Interviewer: The target is the cyanobacterial ClpS, an adapter protein of the ATP-dependent Clp protease, with this sequence: MSVETLEKRSVVRKPAPRYRVLLHNDDFNTMEYVVQVLIQTVAGMTQPQAVSIMMEAHTNGMALVITCAQEHAEFYCETLKNHGLSSTIEPDE

The starting design is this 92-residue minibinder: MKEREKRLKFYKEFVEDLKEEFEEIKENGVSEEELEEFLEEAEELLSELLKFASPGNWTPEEEKMIKSFMKTVVHYIEYAEDELAEIRARQR

The predicted pose of the binder on its target:
């Protein structure tokens, strides 16, 4: 094993700080619309996942949508708000 | 009001039928095709329940029932997806 091989143990990228995207309950949008927006906005979101998130927000006041890098979390949150939903982000700690 | 109660009863029965269908699939030797058909039916039922629920003029008790129906369908979708994934992994 060469010294070069050991040094080529690549730069380990530190994980970017992660943020939770939260959906808050609202009384203005239909359940169907909330589900539709979640599916359209969040990559990989399925109908059963979106329904679960929507119902949790309705029952508990808020629900976790996704945990991701800050830039994606900001995009998701802004997009949800642009569609009339109530959303915030917070650090994943 | 009377029509709403009939539709609630219809969806309750539909959800119960879905549960029975899944249990029968599991008992008779789970096949990929049967699970795929089950998932298609379950996803359609979930979509119909969403549309049914969305007017938002339900009593608290009726709303609790509707949420329970959706939770049940979500659970069976997840069960069927897990079973399907296991079959596909085993065939590889």
């Amino acid at each position: 094993m060469s010294v070069e091989t050991l040094e080529k143990r690549s730069v380990v990228r530190k994980p970017a700080p992660r943020y939770r995207v939260l959906l808050h309950n609202d009384d203005f949008n239909t359940m169907e619309y909330v589900v539709q927006v979640l599916i359209q906005t969040v990559a990989g979101m399925t109908q059963p996942q979106a329904v679960s998130i929507m119902m949790e927000a309705h029952t508990n006041g808020m629900a976790l949508v996704i945990t991701c890098a800050q830039e994606h979390a900001e995009f998701y949150c802004e997009t949800l708000k642009n569609h009339g939903l109530s959303s915030t982000i917070e650090p994943d700690e | 009001m009377k029509e709403r109660e009939k539709r609630l009863k219809f969806y309750k029965e539909f959800v119960e039928d879905l549960k029975e269908e899944f249990e029968e699939i599991k008992e008779n030797g789970v096949s990929e095709e049967e699970l795929e058909e089950f998932l298609e039916e379950a996803e359609e039922l979930l979509s119909e329940l969403l549309k049914f629920a969305s007017p938002g003029n339900w009593t608290p008790e009726e709303e609790k029932m509707i949420k329970s129906f959706m939770k049940t369908v979500v659970h069976y979708i997840e069960y069927a997806e897990d079973e399907l994934a296991e079959i596909r992994a085993r065939q590889r």

How does it sit?

Designer: Its second and third helices rest against a mostly helical face of the target. All structures and changes in binding here are computed, not measured.

On binder helix 2, Glu43 hydrogen-bonds to the target's Gln47, and Leu46 lies against Gln47, Pro48 and Val51. The binder's Leu50 covers the target's Met31, Val35 and Val51, while its Ser54 touches Thr30 and bonds to the backbone of Glu32.

On binder helix 3, Glu63 hydrogen-bonds to the target's His58, and Lys67 to His58 and Thr59. The binder's Lys67, Met70 and Lys71 meet the target's Met55, its Met70 and Val74 meet Val51, and its Val74 and Ile77 meet Pro48.

Interviewer: The first step is K6R, in binder helix 1, where Lys6 has no steady target contact. Could it weaken the interaction?

Designer: Unlikely; predicted binding stays similar. Arginine keeps the positive charge and makes no lasting contact either. The starting design remains the running best.

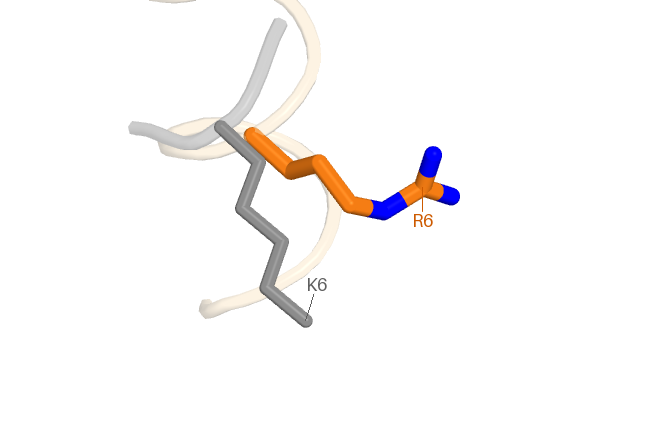
K6R, with the old side chain gray and the new one orange; target residues, blue in these close-ups, are too distant to appear. Each close-up shows one of several predicted models, with close polar atoms joined by dashes; the text follows the consensus of the predictions, so the two can differ.

Interviewer: The binder's Met70 lies against the target's Val51 and Met55. With M70A, would it hold on more firmly?

Designer: No, far less firmly, by prediction. Alanine reaches only Met55. The binder's Leu46 also loses Pro48, Leu50 loses Met31, and Ser54 loses its bond to Glu32. Removing a long, nonpolar side chain probably leaves a hollow that unsettles both helices.

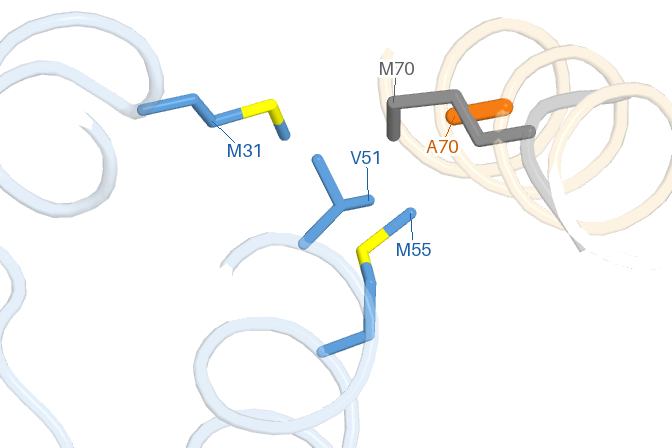
M70A with the target's Met31, Val51 and Met55.

Interviewer: The binder's Glu63 hydrogen-bonds to the target's His58. Is E63M predicted to strengthen or weaken binding?

Designer: To strengthen it, so this variant becomes the running best. Methionine gives up that bond and settles against the target's Met31. In these surroundings, covering a nonpolar side chain may be worth more than a hydrogen bond that competes with water.

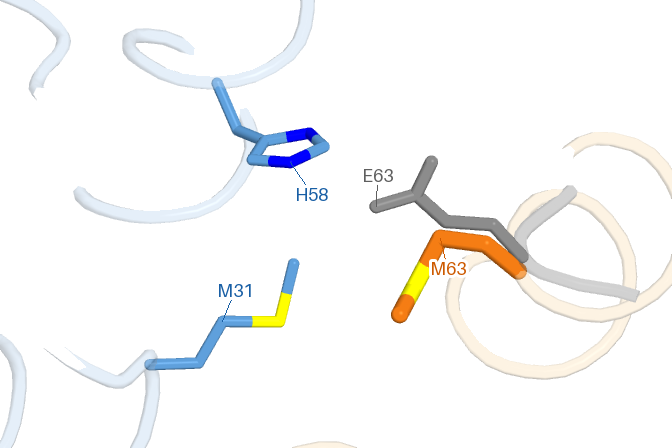
E63M with the target's Met31 and His58.

Interviewer: Next come R4N, M65I and K67F. The binder's Arg4 and Met65 have no steady target contact, while Lys67 touches Met55 and bonds to His58 and Thr59. Would these hurt how it sticks?

Designer: No, the prediction shows no real effect, and they aren't kept. Asn4 and Ile65 stay clear of the target. Phe67 lies against the target's Met31, Met55 and His58, and the binder's Lys71 leans more on Met55. The added nonpolar contact may just offset the lost hydrogen bonds.

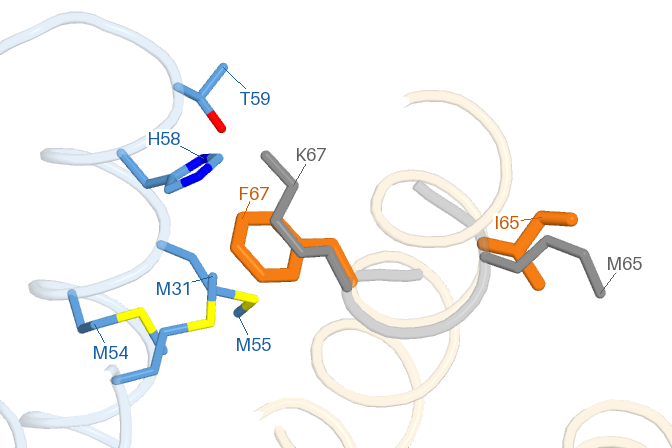
K67F and M65I with the target's Met31, Met54, Met55, His58 and Thr59.

Interviewer: The binder's Lys51 grazes the target's Glu32, Ser54 bonds to that residue's backbone, and Ile77 touches Pro48. Are K51R, S54V and I77V together a predicted improvement on the running best?

Designer: No, a large step backward. Arg51 meets Glu32 and Val77 still touches Pro48, but Val54 has no hydroxyl to make the bond. The binder's Ser47 gains a bond to the target's Gln47, while Glu43 loses its hold there and Leu46 leaves Pro48. Losing the serine is a plausible cause, though no substitution is isolated.

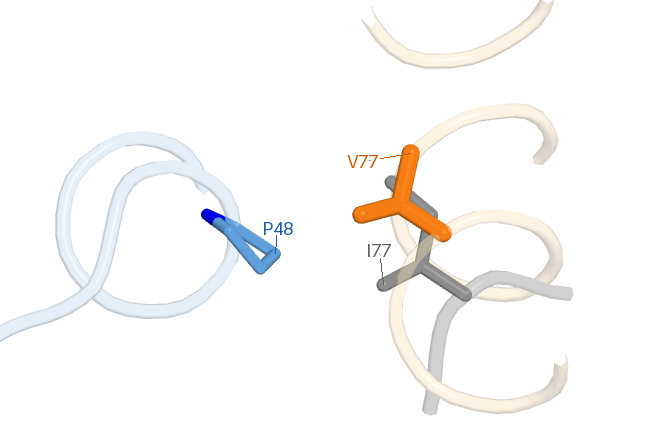
I77V with the target's Pro48.

Interviewer: Now L50Y, A53W and V74W. The binder's Leu50 touches the target's Met31, Glu32, Val35 and Val51, Ala53 brushes Met31, and Val74 meets Pro48 and Val51. Could these weaken the interaction?

Designer: Yes, they're predicted to weaken it greatly. The binder can't be placed reliably, so there are no new contacts to describe. Such bulky rings probably overcrowd a close-fitting surface, but I can't single one out.

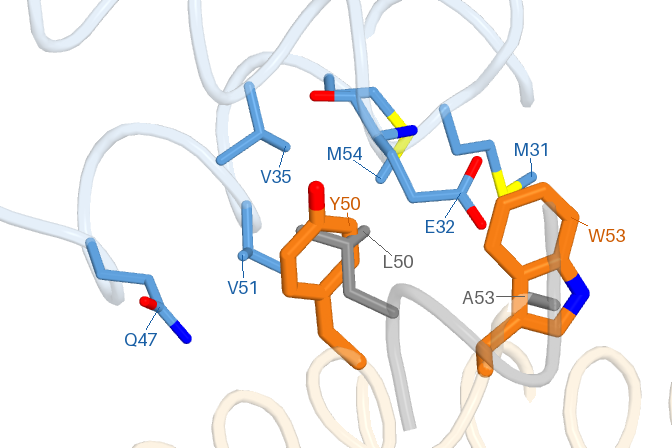
L50Y and A53W with the target's Met31, Glu32, Val35, Gln47, Val51 and Met54.

Interviewer: Glu78, in binder helix 3, only skims the target's Ser52. With E78S, would the binder hold more firmly?

Designer: No, about as firmly as before, in the model. The shorter serine has no steady contact, which suggests the original touch contributes little. The running best stands.

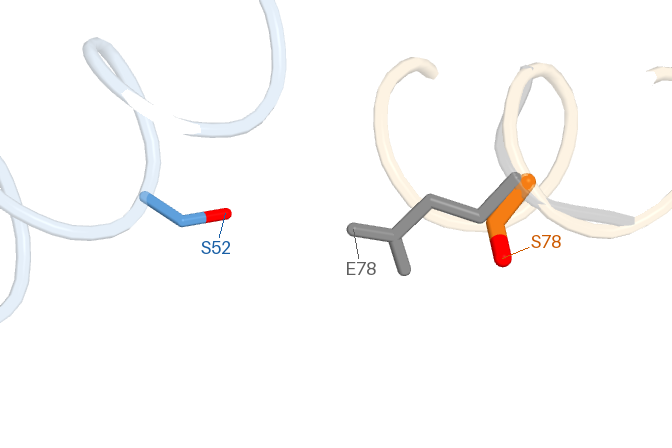
E78S with the target's Ser52.

Interviewer: Leu49, in binder helix 2, has no lasting target contact. Is L49I predicted to strengthen or weaken binding?

Designer: To weaken it. Isoleucine doesn't reach the target either, yet its neighbors shift. The binder's Leu46 loses Pro48, Met63 loses Met31 and Lys67 loses Met55, although Ser47 gains a bond to Gln47 and Ala53 closes on Met31. Isoleucine branches nearer the backbone, which may alter how the binder's helices fit together.

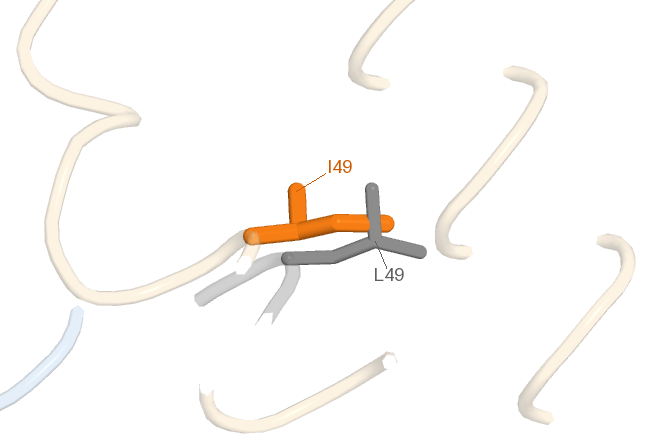
L49I, with no target residue near enough to draw.

Interviewer: Thr72, in binder helix 3, also lacks a steady target contact. Would T72V hurt?

Designer: No, likely no real effect on predicted binding, and it isn't carried forward. Valine has a similar shape and likewise stays off the target.

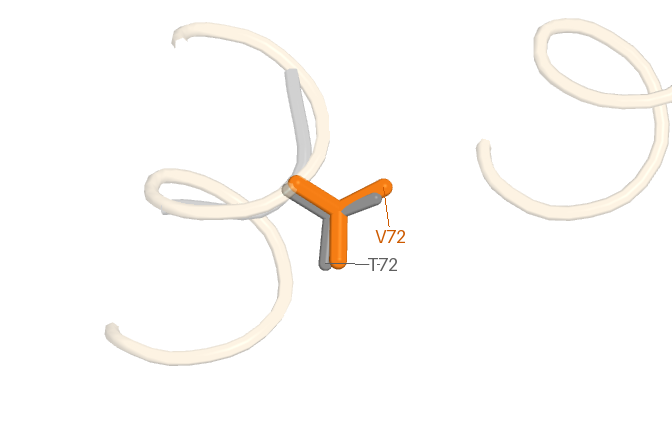
T72V, with no target residue in drawing range.

Interviewer: The binder's Ala53 lightly touches the target's Met31. Is A53G predicted to improve on the running best?

Designer: No, it's a step backward. Glycine still brushes Met31. The binder's Met70 gains contact with Met31 and Lys71 with Met55, while Lys67 loses its bond to Thr59. Those shifts don't clearly explain the result; glycine's flexibility may loosen the end of helix 2.

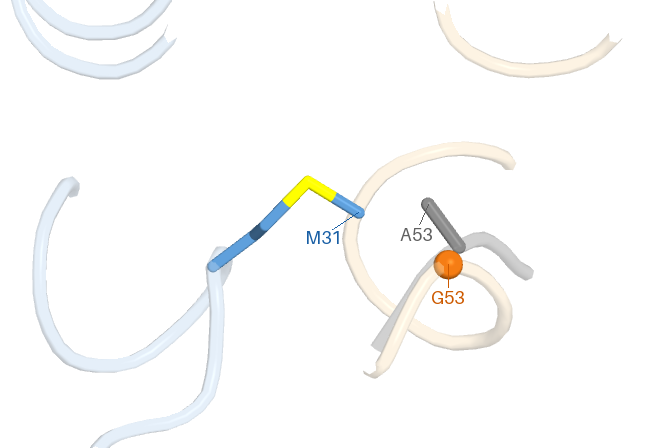
A53G with the target's Met31.

Interviewer: Take E34V, L46Q and M70L. The binder's Glu34 is off the interface, Leu46 touches the target's Gln47, Pro48 and Val51, and Met70 touches Val51 and Met55. Could they weaken the interaction?

Designer: Yes, the predicted loss is large. Val34 stays away and Leu70 keeps methionine's partners. Gln46 bonds to the target's Gln47 and retains Val51, but leaves Pro48. The binder's Glu43 loses Gln47, while Ser47 and Leu50 pick it up and Ser54 touches Thr30. I suspect the polar glutamine suits this nonpolar spot poorly, though the other substitutions may contribute.

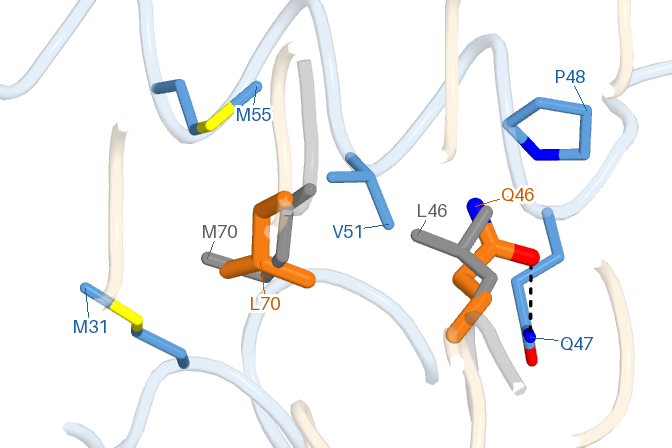
L46Q and M70L with the target's Met31, Gln47, Pro48, Val51 and Met55.

Interviewer: What about L46F, K51R and I77P? The binder's Leu46 sits against the target's Gln47, Pro48 and Val51, Lys51 grazes Glu32, and Ile77 rests on Pro48. Would it hold more firmly?

Designer: No, it's predicted to hold far less firmly, and no trustworthy arrangement of the complex emerges. Proline may disrupt helix 3, and phenylalanine may crowd the leucine's site, but their effects can't be separated.

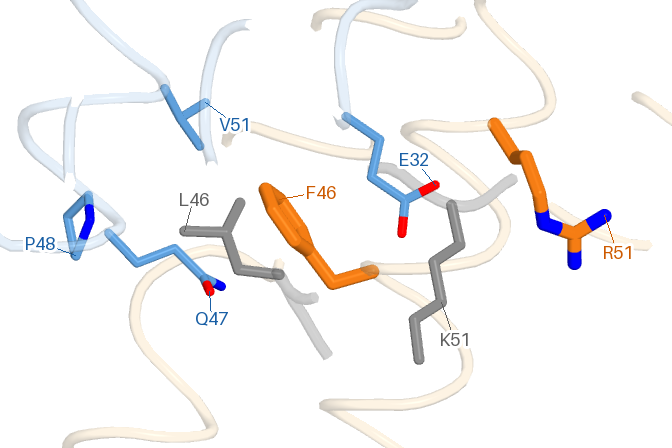
L46F and K51R with the target's Glu32, Gln47, Pro48 and Val51.

Interviewer: Then S47Y, K67E and V74I. The binder's Ser47 brushes the target's Gln47, Lys67 contacts Met55, His58 and Thr59, and Val74 meets Pro48 and Val51. Does predicted binding strengthen or weaken?

Designer: Neither; it stays about the same, so the running best is unchanged. Tyr47 hydrogen-bonds to the target's Glu32, Ile74 adds Ser52 to valine's contacts, and the binder's Lys71 leans on Met55. Glu67 keeps only Met55. Either the gains balance the losses, or lysine's hydrogen bonds matter little.

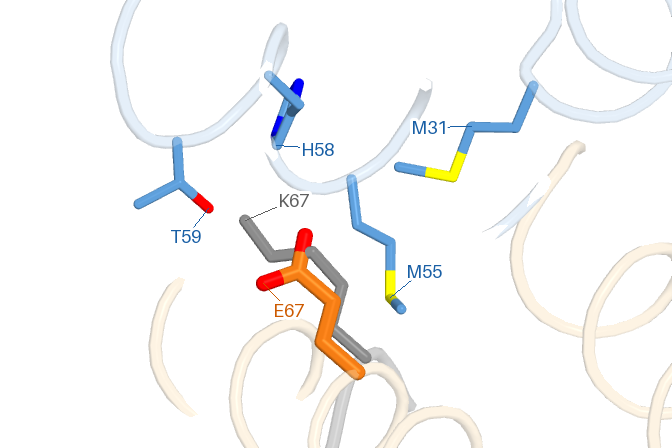
K67E with the target's Met31, Met55, His58 and Thr59.

Interviewer: Consider E43L, K67V and E78R. The binder's Glu43 bonds to the target's Gln47, Lys67 contacts Met55, His58 and Thr59, and Glu78 skims Ser52. Would these hurt?

Designer: Yes, they're predicted to hurt badly. Leu43 touches the target's Pro48 but makes no bond to Gln47. Val67 hardly reaches Met31, Met55 and His58, and Arg78 has no steady contact. The binder's Leu46 loses Gln47 and Val74 loses Pro48, though Lys71 gains on Met55. Both ends of the interface probably loosen together.

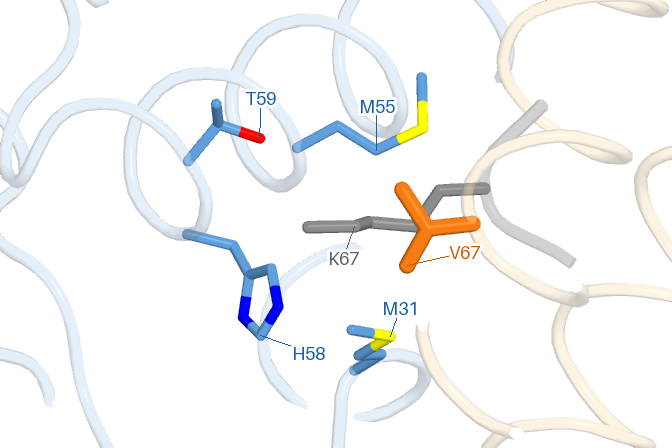
K67V with the target's Met31, Met55, His58 and Thr59.

Interviewer: Now L46A, M63R and K71R. The binder's Leu46 covers the target's Gln47, Pro48 and Val51, Met63 touches Met31, and Lys71 brushes Met55. Is this a predicted improvement on the running best?

Designer: No, a long step backward, with the binder's placement left uncertain. Alanine likely leaves a gap, and arginine may be unwelcome beside the nonpolar Met31. Neither explanation is tested alone.

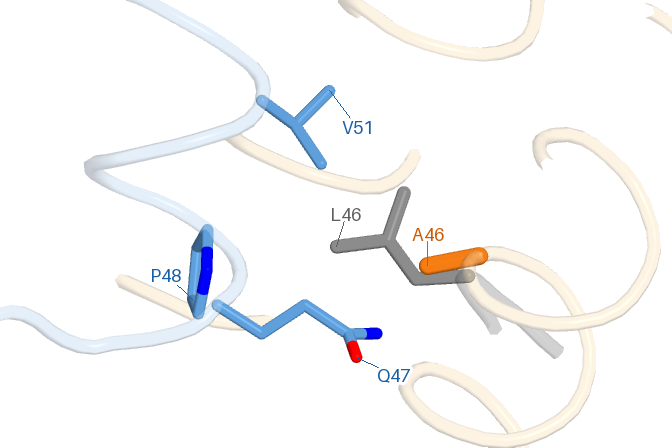
L46A with the target's Gln47, Pro48 and Val51.

Interviewer: And K51R, M63E and K67F? The binder's Lys51 grazes the target's Glu32, Met63 touches Met31, and Lys67 contacts Met55, His58 and Thr59. Could they weaken the interaction?

Designer: Unlikely; they're predicted to strengthen it, and this becomes the running best. Arg51 lies against the oppositely charged Glu32. The restored Glu63 touches and bonds to His58, and Phe67 covers Met31, Met55 and His58. The binder's Ser47 bonds to Gln47 and Lys71 settles on Met55, while Val74 loses Val51.

Earlier, Phe67 brings no net gain alongside Met63, perhaps because both cover the target's Met31. Here the ring may do that job while glutamate serves His58. Arg51 could contribute too, so the credit belongs to the combination.

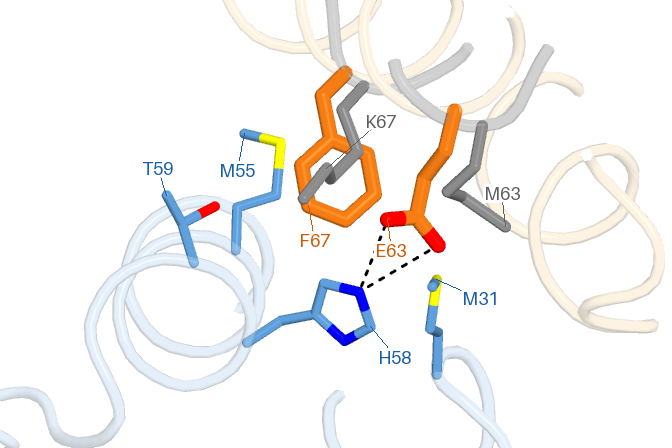
K67F and M63E with the target's Met31, Met55, His58 and Thr59.

Interviewer: Which design is best overall?

Designer: That last one, with this sequence: MKEREKRLKFYKEFVEDLKEEFEEIKENGVSEEELEEFLEEAEELLSELLRFASPGNWTPEEEKMIFSFMKTVVHYIEYAEDELAEIRARQR

It differs from the start only by K51R and K67F. It is predicted to bind better, and its modelled interface is confident.

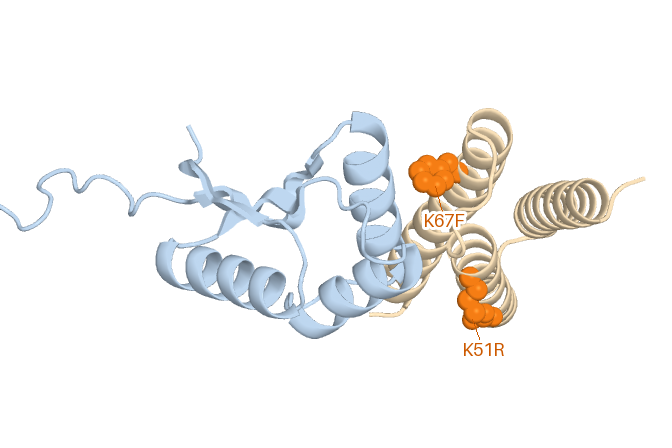
The final complex, with the target pale blue, the binder pale orange and side chains that differ from the start as orange spheres.

Interviewer: So what does this target want from a binder?

Designer: The predictions favor nonpolar cover over the target's Met31, Val35, Pro48, Val51 and Met55. That comes from the binder's Leu46, Leu50, Met70, Phe67, Val74 and Ile77, with the clearest evidence for a long side chain at position 70.

Around that patch, they favor polar partners: the binder's Glu43 and Ser47 for the target's Gln47, Arg51 and Ser54 for Glu32, and Glu63 for His58. With lysine at binder position 67, methionine does better at 63.

They disfavor alanine at binder position 70, glycine at 53, and isoleucine at 49, even though that residue stays off the target. With less certainty, since these substitutions come in groups, they argue against replacing Leu46, removing the hydrogen bonds of Glu43 or Ser54, crowding positions 50, 53 and 74 with large rings, or putting proline in helix 3.